The target is a bacterial thioesterase with this sequence: MGYVYYGRYLEYFEVARTEMIRSFGLSYRELEENGVMLPVIHSELEYKIPIHYDVEMEIKVMVFDVPQVRLQTFYEVLTQDQKTPHVIGEVSLCFMDSESRRPCRAPDEFLKKVTKHI

The starting binder is a nanobody (VHH) with this sequence: DVQLVESGGGLVQPGGSLRLSCVASGFEISKTSLGWVRQAPGKGLEWVSYIKSDGNAKYADSVEGRFAISRDNAKNTLYLQMNRLKPEDTAVYYCAKEYSFKSTRFSITVFIAGQGTQVTVSS

A model of the two together, with the target as the first chain:
């Protein structure tokens, strides 16, 4: 087996995003308890240099703005031997009311915790 | 609440200088690692410089010797002095708070940044 399958990078970004949210003191469980989903609505990846699947990776996650209705996240995948990113990614998510299935604002508790960390 | 407000960007000729400022609130910059990242048009994010809580500064190879990071703890403000600017320094510059942690499969570094300040180096 040679290189990381292209679709795996989206899984890696999801793990990194989940850990970022958890580091703010939040969880997807709290969102669900408030009747809010956070589905992905857009993703964009640029594959620059392939990675062998047994290589240790560093995932950089960047958020520039306090989310209102959308959470826009940016990613770079790095390894110890490569100074430039192997993969660059962007994933945008939208807060959605589970019942109405319409876009909504991030819950107030979520905004408070994110603002506290920005 | 934690806030980072960048300022000091602008249009400058090659060879010129700019000083960026980042006013922090909601935390003490003397007790954290804080730095500058930039994003050139169509490019990924690039670390420019950071200063550790112990005052030790680091620079990307592309800017070392030309840029100087500093802080004023009394004003809770981070600075980036940019000298001998080149067209390739054109980017949006962000003041960013960084933190890192490990998962079972890889290392994760999170950057939380403000809106940024535009630096354009052009004739």
């Amino acid at each position: 087996m040679g290189y990381v399958y292209y679709g795996r990078y989206l899984e890696y970004f999801e793990v990194a995003r989940t850990e970022m949210i958890r580091s703010f003191g939040l969880s997807y469980r709290e969102l669900e308890e408030n009747g809010v989903m956070l589905p992905v609505i857009h993703s964009e990846l640029e594959y620059k240099i392939p990675i062998h699947y047994d290589v240790e990776m560093e995932i950089k996650v960047m958020v520039f703005d306090v989310p209102q209705v959308r959470l826009q996240t940016f990613y770079e995948v790095l390894t110890q031997d490569q100074k430039t990113p192997h993969v660059i990614g962007e994933v945008s998510l939208c807060f959605m009311d589970s019942e109405s299935r319409r876009p909504c604002r991030a819950p107030d508790e979520f905004l408070k915790k994110v603002t506290k960390h920005i | 609440d934690v806030q980072l407000v960048e300022s000091g960007g602008g249009l400058v000729q090659p060879g010129g200088s700019l000083r960026l400022s980042c006013v922090a609130s909601g935390f003490e910059i003397s007790k954290t690692s804080l730095g500058w990242v930039r994003q050139a048009p169509g490019k990924g994010l690039e670390w420019v410089s950071y200063i550790k809580s112990d005052g030790n500064a680091k620079y990307a190879d592309s800017v070392e010797g030309r840029f100087a990071i500093s802080r004023d703890n009394a004003k809770n403000t981070l600075y980036l002095q940019m000298n001998r600017l080149k067209p390739e320094d054109t980017a949006v510059y962000y003041c960013a708070k960084e933190y890192s942690f490990k998962s079972t499969r890889f290392s994760i570094t999170v950057f939380i940044a403000g809106q940024g300040t535009q630096v354009t180096v052009s004739s």

Residues are numbered sequentially along each chain, not by an antibody scheme. Every structure and binding outcome here is computed rather than measured.

The site is an exposed β-strand of the target and the helix beside it. The binder's long CDR3 loop lies along that strand, with S107, T109, F111 and A113 making backbone hydrogen bonds to target M57, I59, V61 and V63. Side chains alternate direction along a strand, so the intervening binder residues face the helix: I108 meets target A16 and E19, V110 meets target M20, and I112 meets target F24. Just before this stretch, binder F106 nestles among target Y12, V15, M57 and I59. The starting design serves as the current lead until a variant beats it.

The first variant combines Y99W, F106Y and I108R, and its predicted affinity relative to the current lead falls sharply. It cannot be placed reliably on the target, so only the old contacts offer clues. Binder Y99 rests on target F24, F106 has largely nonpolar surroundings, and I108 sits against the helix. A larger ring, an added hydroxyl or a long charged chain could each fit poorly, but their effects cannot be separated. None is kept.

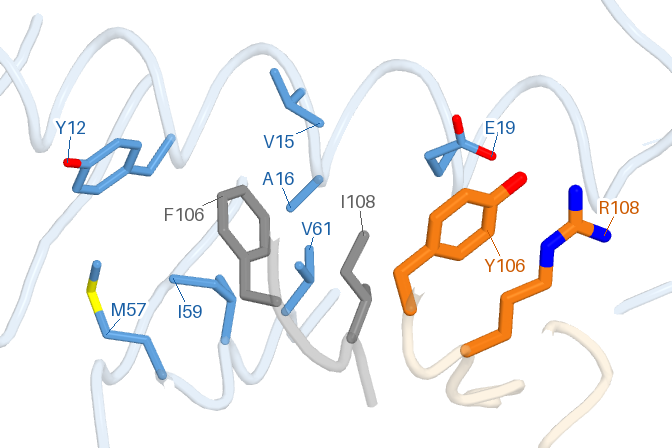
F106Y and I108R laid onto the earlier design's pose, with old side chains gray, new ones orange, and target residues including Y12, A16, E19 and I59 blue. Throughout, dashed lines are the polar contacts of just the one model drawn; only those that persist from model to model count as bonds in the text.

Following V110Y, the complex is predicted to be less stable. The binder's valine lies against target M20, with its neighbors on both sides tied to the target strand by backbone hydrogen bonds. The tyrosine variant has no trustworthy pose. A reasonable inference is that a backbone held this way cannot easily make room for a ring, and the lead keeps V110.

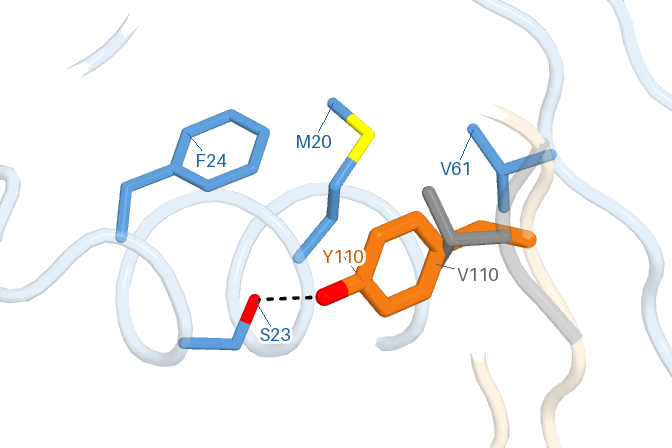
V110Y beside target M20, S23, F24 and V61.

With S107R, T109D and V110L together, the computed binding outlook is strongly negative. In the lead, binder S107 and T109 both pair with the target strand, T109 also hydrogen-bonds to target E58, and V110 touches target M20. The variant's placement is uncertain. Aspartate might be repelled by target E58, and leucine might crowd the helix, but no single change can be blamed from this result. All are dropped.

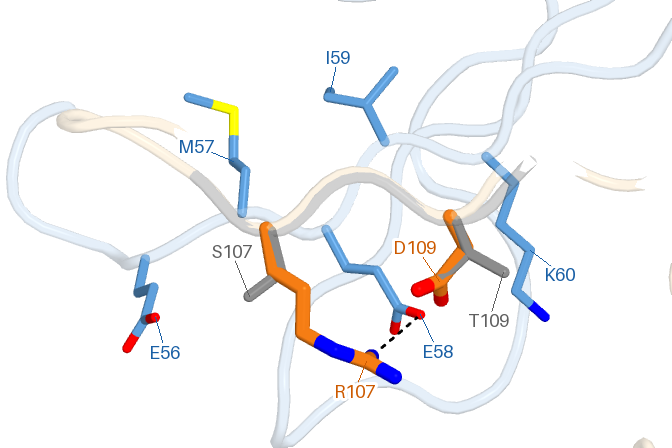
T109D and S107R along target residues E56 to K60.

For the variant carrying F101R, S107D and V110P, modelled affinity declines steeply. No dependable complex emerges to compare with the lead, where binder F101 leans on target E19. Aspartate at 107 would bring a negative charge near target E58, while proline at 110 would constrain the backbone in the middle of the paired strand. Either could plausibly disturb pairing, as could losing the ring at 101 disturb packing. The lead is unchanged.

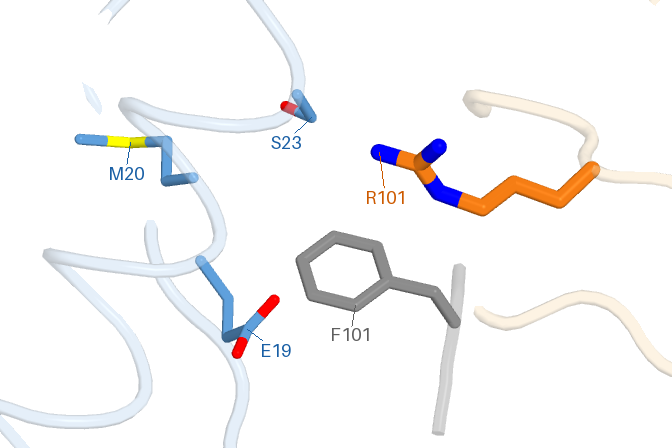
F101R laid onto the earlier design's pose, near target E19, M20 and S23.

Variant F111V gives a predicted gain in affinity. Like the phenylalanine, the valine touches target K60 and M62 and makes backbone hydrogen bonds with target V61 and V63. Elsewhere, binder S107 stops touching target E58, so added contacts do not explain the gain. Valine branches at its β-carbon and favors extended backbones, which may steady the paired strand. This variant becomes the current lead.

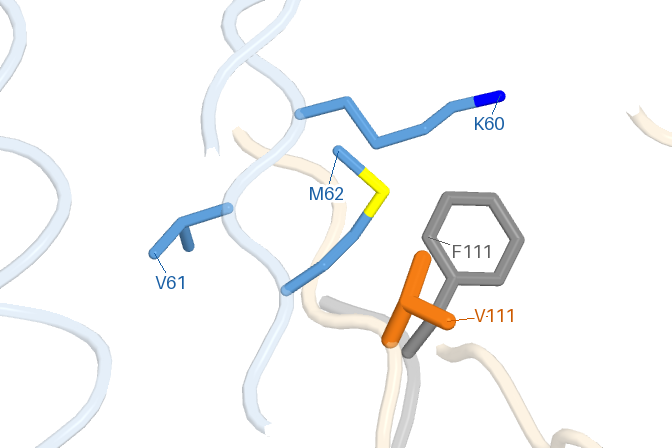
F111V beside target K60, V61 and M62.

For V110L alone, predicted affinity relative to the new lead falls a long way. The valine's contact with target M20 gives way to a complex too uncertain to interpret. Leucine is also nonpolar and only one carbon larger, but it branches farther from the backbone. This suggests that shape or strand preference matters at binder position 110, beyond simple hydrophobicity. Valine stays.

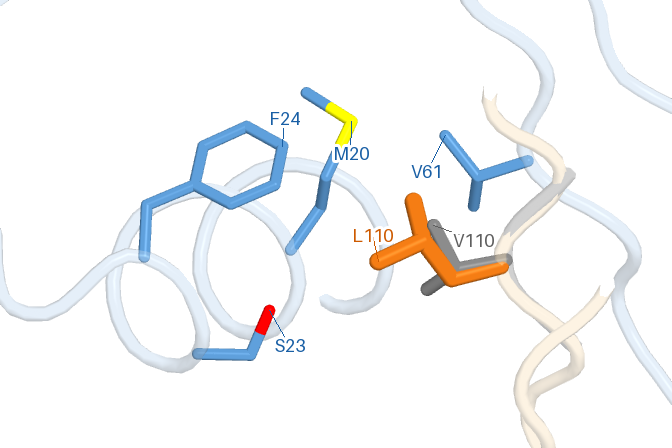
V110L among target M20, S23, F24 and V61.

Following I108Y, the modelled complex is much less stable. The binder's isoleucine fits against target A16 and E19, and the tyrosine variant finds no convincing position. Alanine's small side chain lets a partner approach a helix closely, so a long, rigid ring may be hard to accommodate in the same spot. The change is discarded.

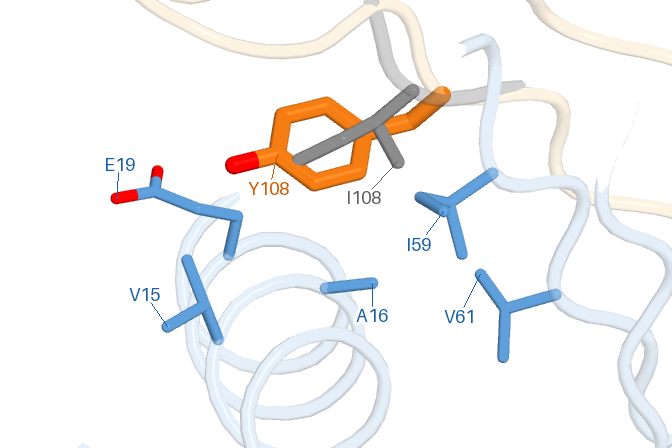
I108Y with target V15, A16, E19, I59 and V61.

For I29F, S103Y and S107K together, the predicted binding outlook is positive. Binder position 29 has no lasting target contact before or after. At 103, tyrosine reaches target V15 and E19, which serine does not. At 107, lysine preserves the backbone bonds to target M57 and I59 and lies against target E58, whose charge complements its own.

Elsewhere, binder V37 now touches target M62, binder E98 forms a salt bridge with target K60, and binder R105 is no longer close to the like charge of target R8. Broader packing and better charge matching probably help, though no individual change can take the credit. All three pass into the current lead.

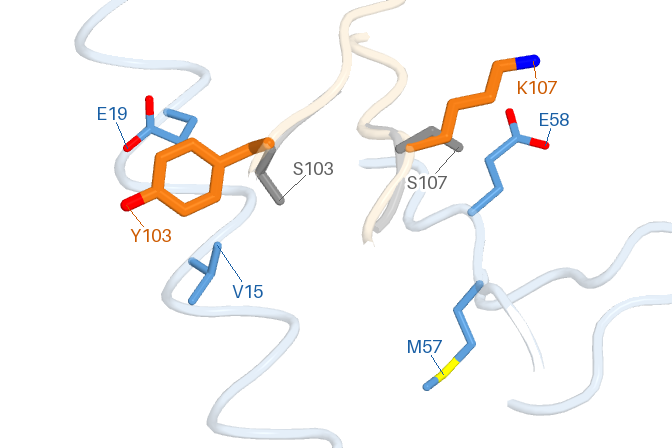
S107K and S103Y with target V15, E19, M57 and E58.

For the D54S variant, predicted affinity holds steady. This position lies in the binder's CDR2 loop, where neither aspartate nor serine keeps up any contact with the target. Removing a charge away from the interface appears to matter little, and the lead retains D54.

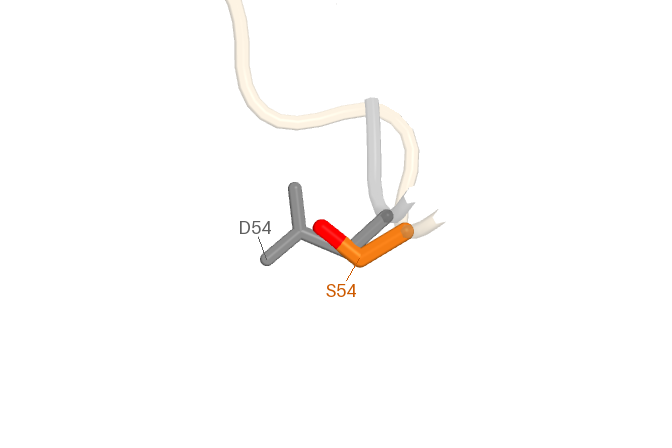
D54S, with no target residue near enough to draw.

Variant F101N brings a predicted loss of affinity. The binder's phenylalanine rests on target E19, whereas the smaller, polar asparagine makes no steady contact. Binder Y103 gains a hydrogen bond to target E19 but leaves target V15, which binder I108 now touches. Binder V37 also loses target M62, and binder V111 loses its backbone bond to target V63. The ring may help seat the whole loop by covering the nonpolar stem of the glutamate, so a new hydrogen bond need not make up for it. F101 remains.

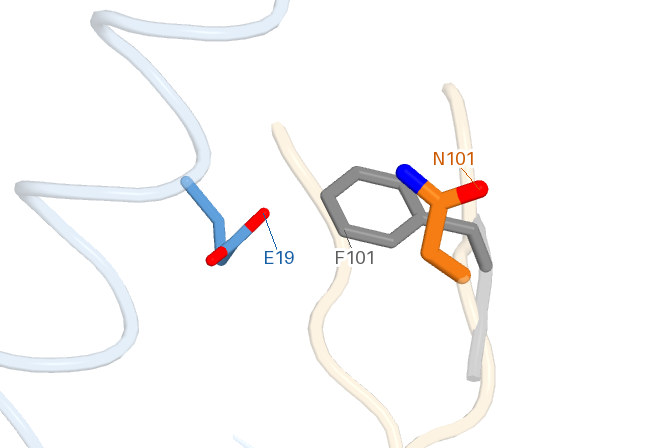
F101N beside target E19.

For the variant with S30R, S33N and K102R, expected affinity stays level with the current lead. Binder positions 30 and 33 remain out of steady contact. Binder K102 only grazes target E56, and arginine turns this into a salt bridge. However, the bridge from binder D61 to target K83 disappears, as does the contact of binder V37 with target M62. The gains and losses may cancel, and the changes are not adopted.

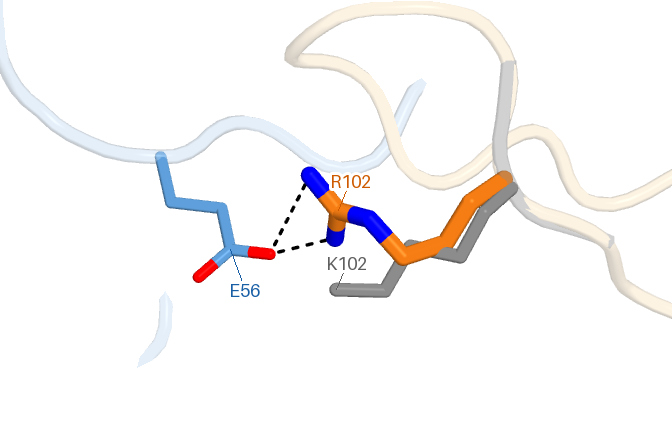
K102R beside target E56.

Following N56R, the complex is predicted to be about equally stable. Neither side chain at binder position 56 engages the target consistently, so the new positive charge has no evident partner. Binder V37 again loses touch with target M62, which suggests that this contact carries little weight. The lead keeps its asparagine.

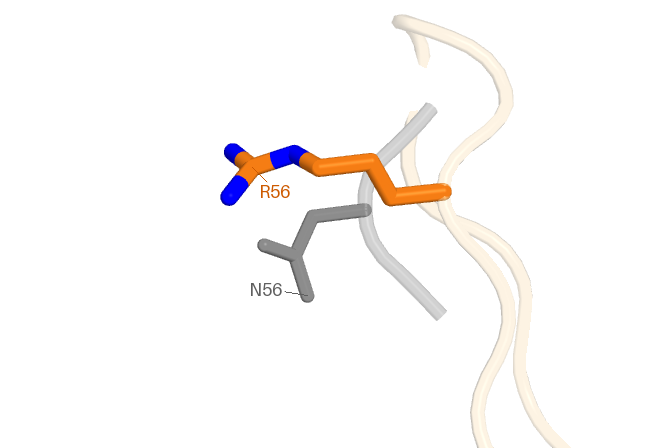
N56R, with no target residue within drawing range.

For Y50L, the computed binding outlook is positive. Binder position 50 sits at the start of CDR2, and neither tyrosine nor leucine holds a contact with the target. The contacts therefore do not explain the result, and an effect on the binder's own packing is only a possibility. Y50L joins the current lead.

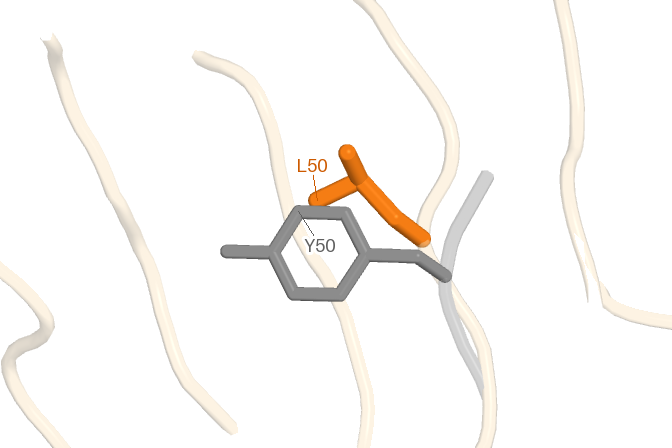
Y50L, with no target residue close enough to show.

For I108Y, now made on this lead, predicted affinity declines. This time there is a pose to read. The tyrosine keeps target A16, gives up E19 and reaches V15 and I59, while binder V110 gains target V61. Meanwhile binder L45 leaves target F74, binder E98 loses its salt bridge to target K60, and binder R105 loses its hydrogen bond to target Y12. The ring seems to find room at the expense of the wider interface. Isoleucine is retained.

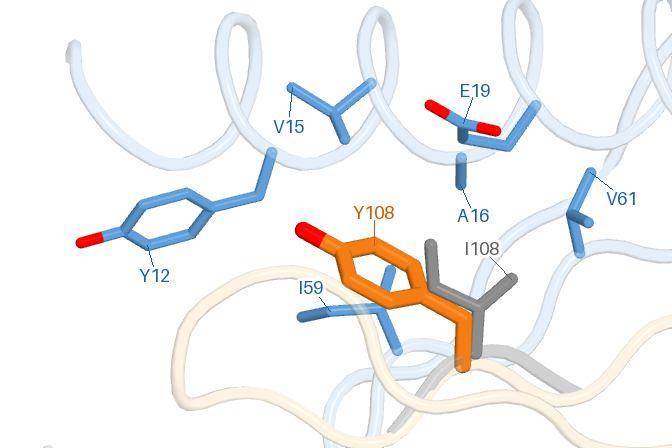
I108Y among target Y12, V15, A16, E19, I59 and V61.

Variant V110Y, repeated on the current lead, gives a large predicted loss of affinity. Valine still sits on target M20, and the tyrosine variant again has no reliable pose. The changes accumulated elsewhere apparently do nothing to make space for a ring between the target's helix and strand. The lead is unaltered.

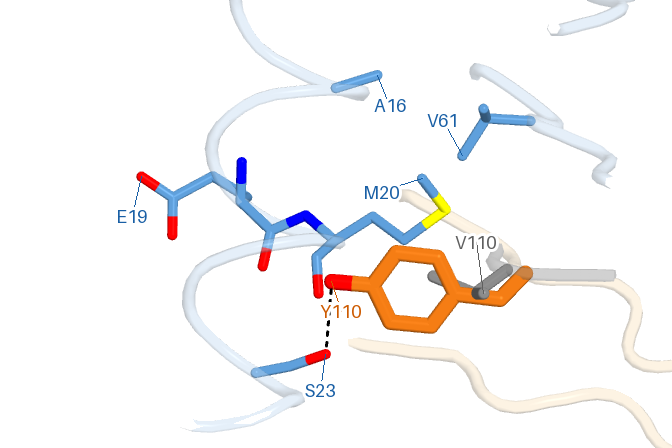
V110Y with target A16, E19, M20, S23 and V61.

For the I108F variant, modelled affinity relative to the current lead falls sharply. Like tyrosine, phenylalanine touches target V15, A16 and I59 and abandons E19. Binder R105 again loses its hydrogen bond to target Y12, and binder F106 comes away from target V15. Because phenylalanine has no hydroxyl, the difficulty shared by both aromatics is probably the ring's bulk and shape. I108 stays.

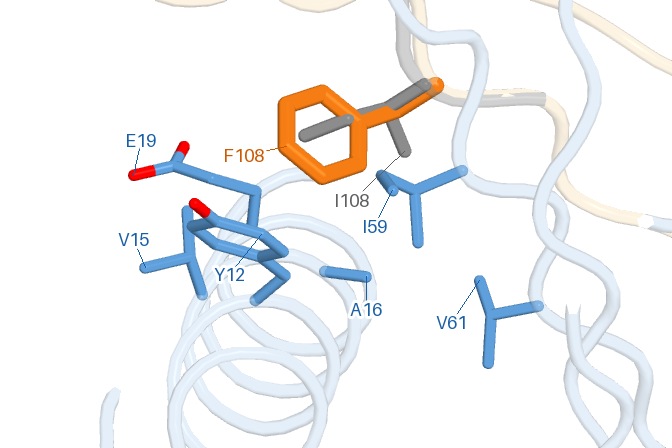
I108F among target Y12, V15, A16, E19, I59 and V61.

Following V111W, the predicted complex is less stable. Tryptophan preserves the valine's backbone bonds to target V61 and V63 and its contact with target M62. Binder Q115 gains a hydrogen bond to target D65, but the salt bridge from binder E98 to target K60 is lost, perhaps because the large ring disturbs the nearby lysine. Valine now outperforms both aromatics tried here, consistent with a preference for a compact strand-forming residue, and it is kept.

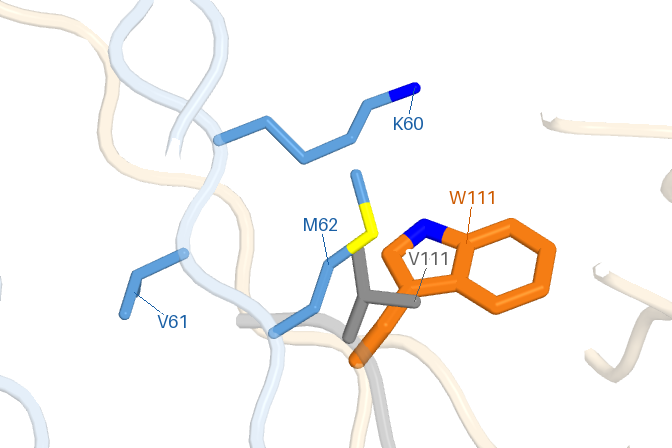
V111W beside target K60, V61 and M62.

The best design overall carries I29F, Y50L, S103Y, S107K and F111V. It is predicted to bind far better than the starting nanobody, although confidence in its modelled interface is only moderate.

Its sequence is: DVQLVESGGGLVQPGGSLRLSCVASGFEFSKTSLGWVRQAPGKGLEWVSLIKSDGNAKYADSVEGRFAISRDNAKNTLYLQMNRLKPEDTAVYYCAKEYSFKYTRFKITVVIAGQGTQVTVSS

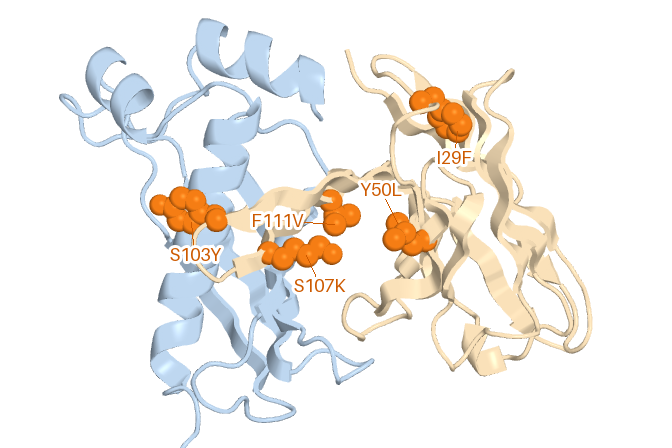
The whole final complex, with the target pale blue, the binder pale orange, and side chains that differ from the start as orange spheres.

Against this target, the predictions favor a binder that adds a strand alongside target M57 to V63. Binder positions 107, 109, 111 and 113 supply the backbone hydrogen bonds. Threonine at 109 also bonds to target E58, lysine at 107 lies against that same acid, and valine is preferred to a large aromatic at 111. On the face toward the target helix, the favored side chains are compact, nonpolar and β-branched: isoleucine at 108 against target A16 and E19, and valine at 110 against target M20.

Aromatic rings are better placed earlier in the loop, where binder F101, Y103 and F106 cover the helix around target Y12, V15 and E19. Support for Y103 and K107 comes only from a combined change, and the benefit of L50 remains unexplained. The predictions argue against rings at 108, 110 or 111, against even leucine at 110, and against trading the ring at 101 for asparagine. Changing charges away from the interface offers no predicted advantage.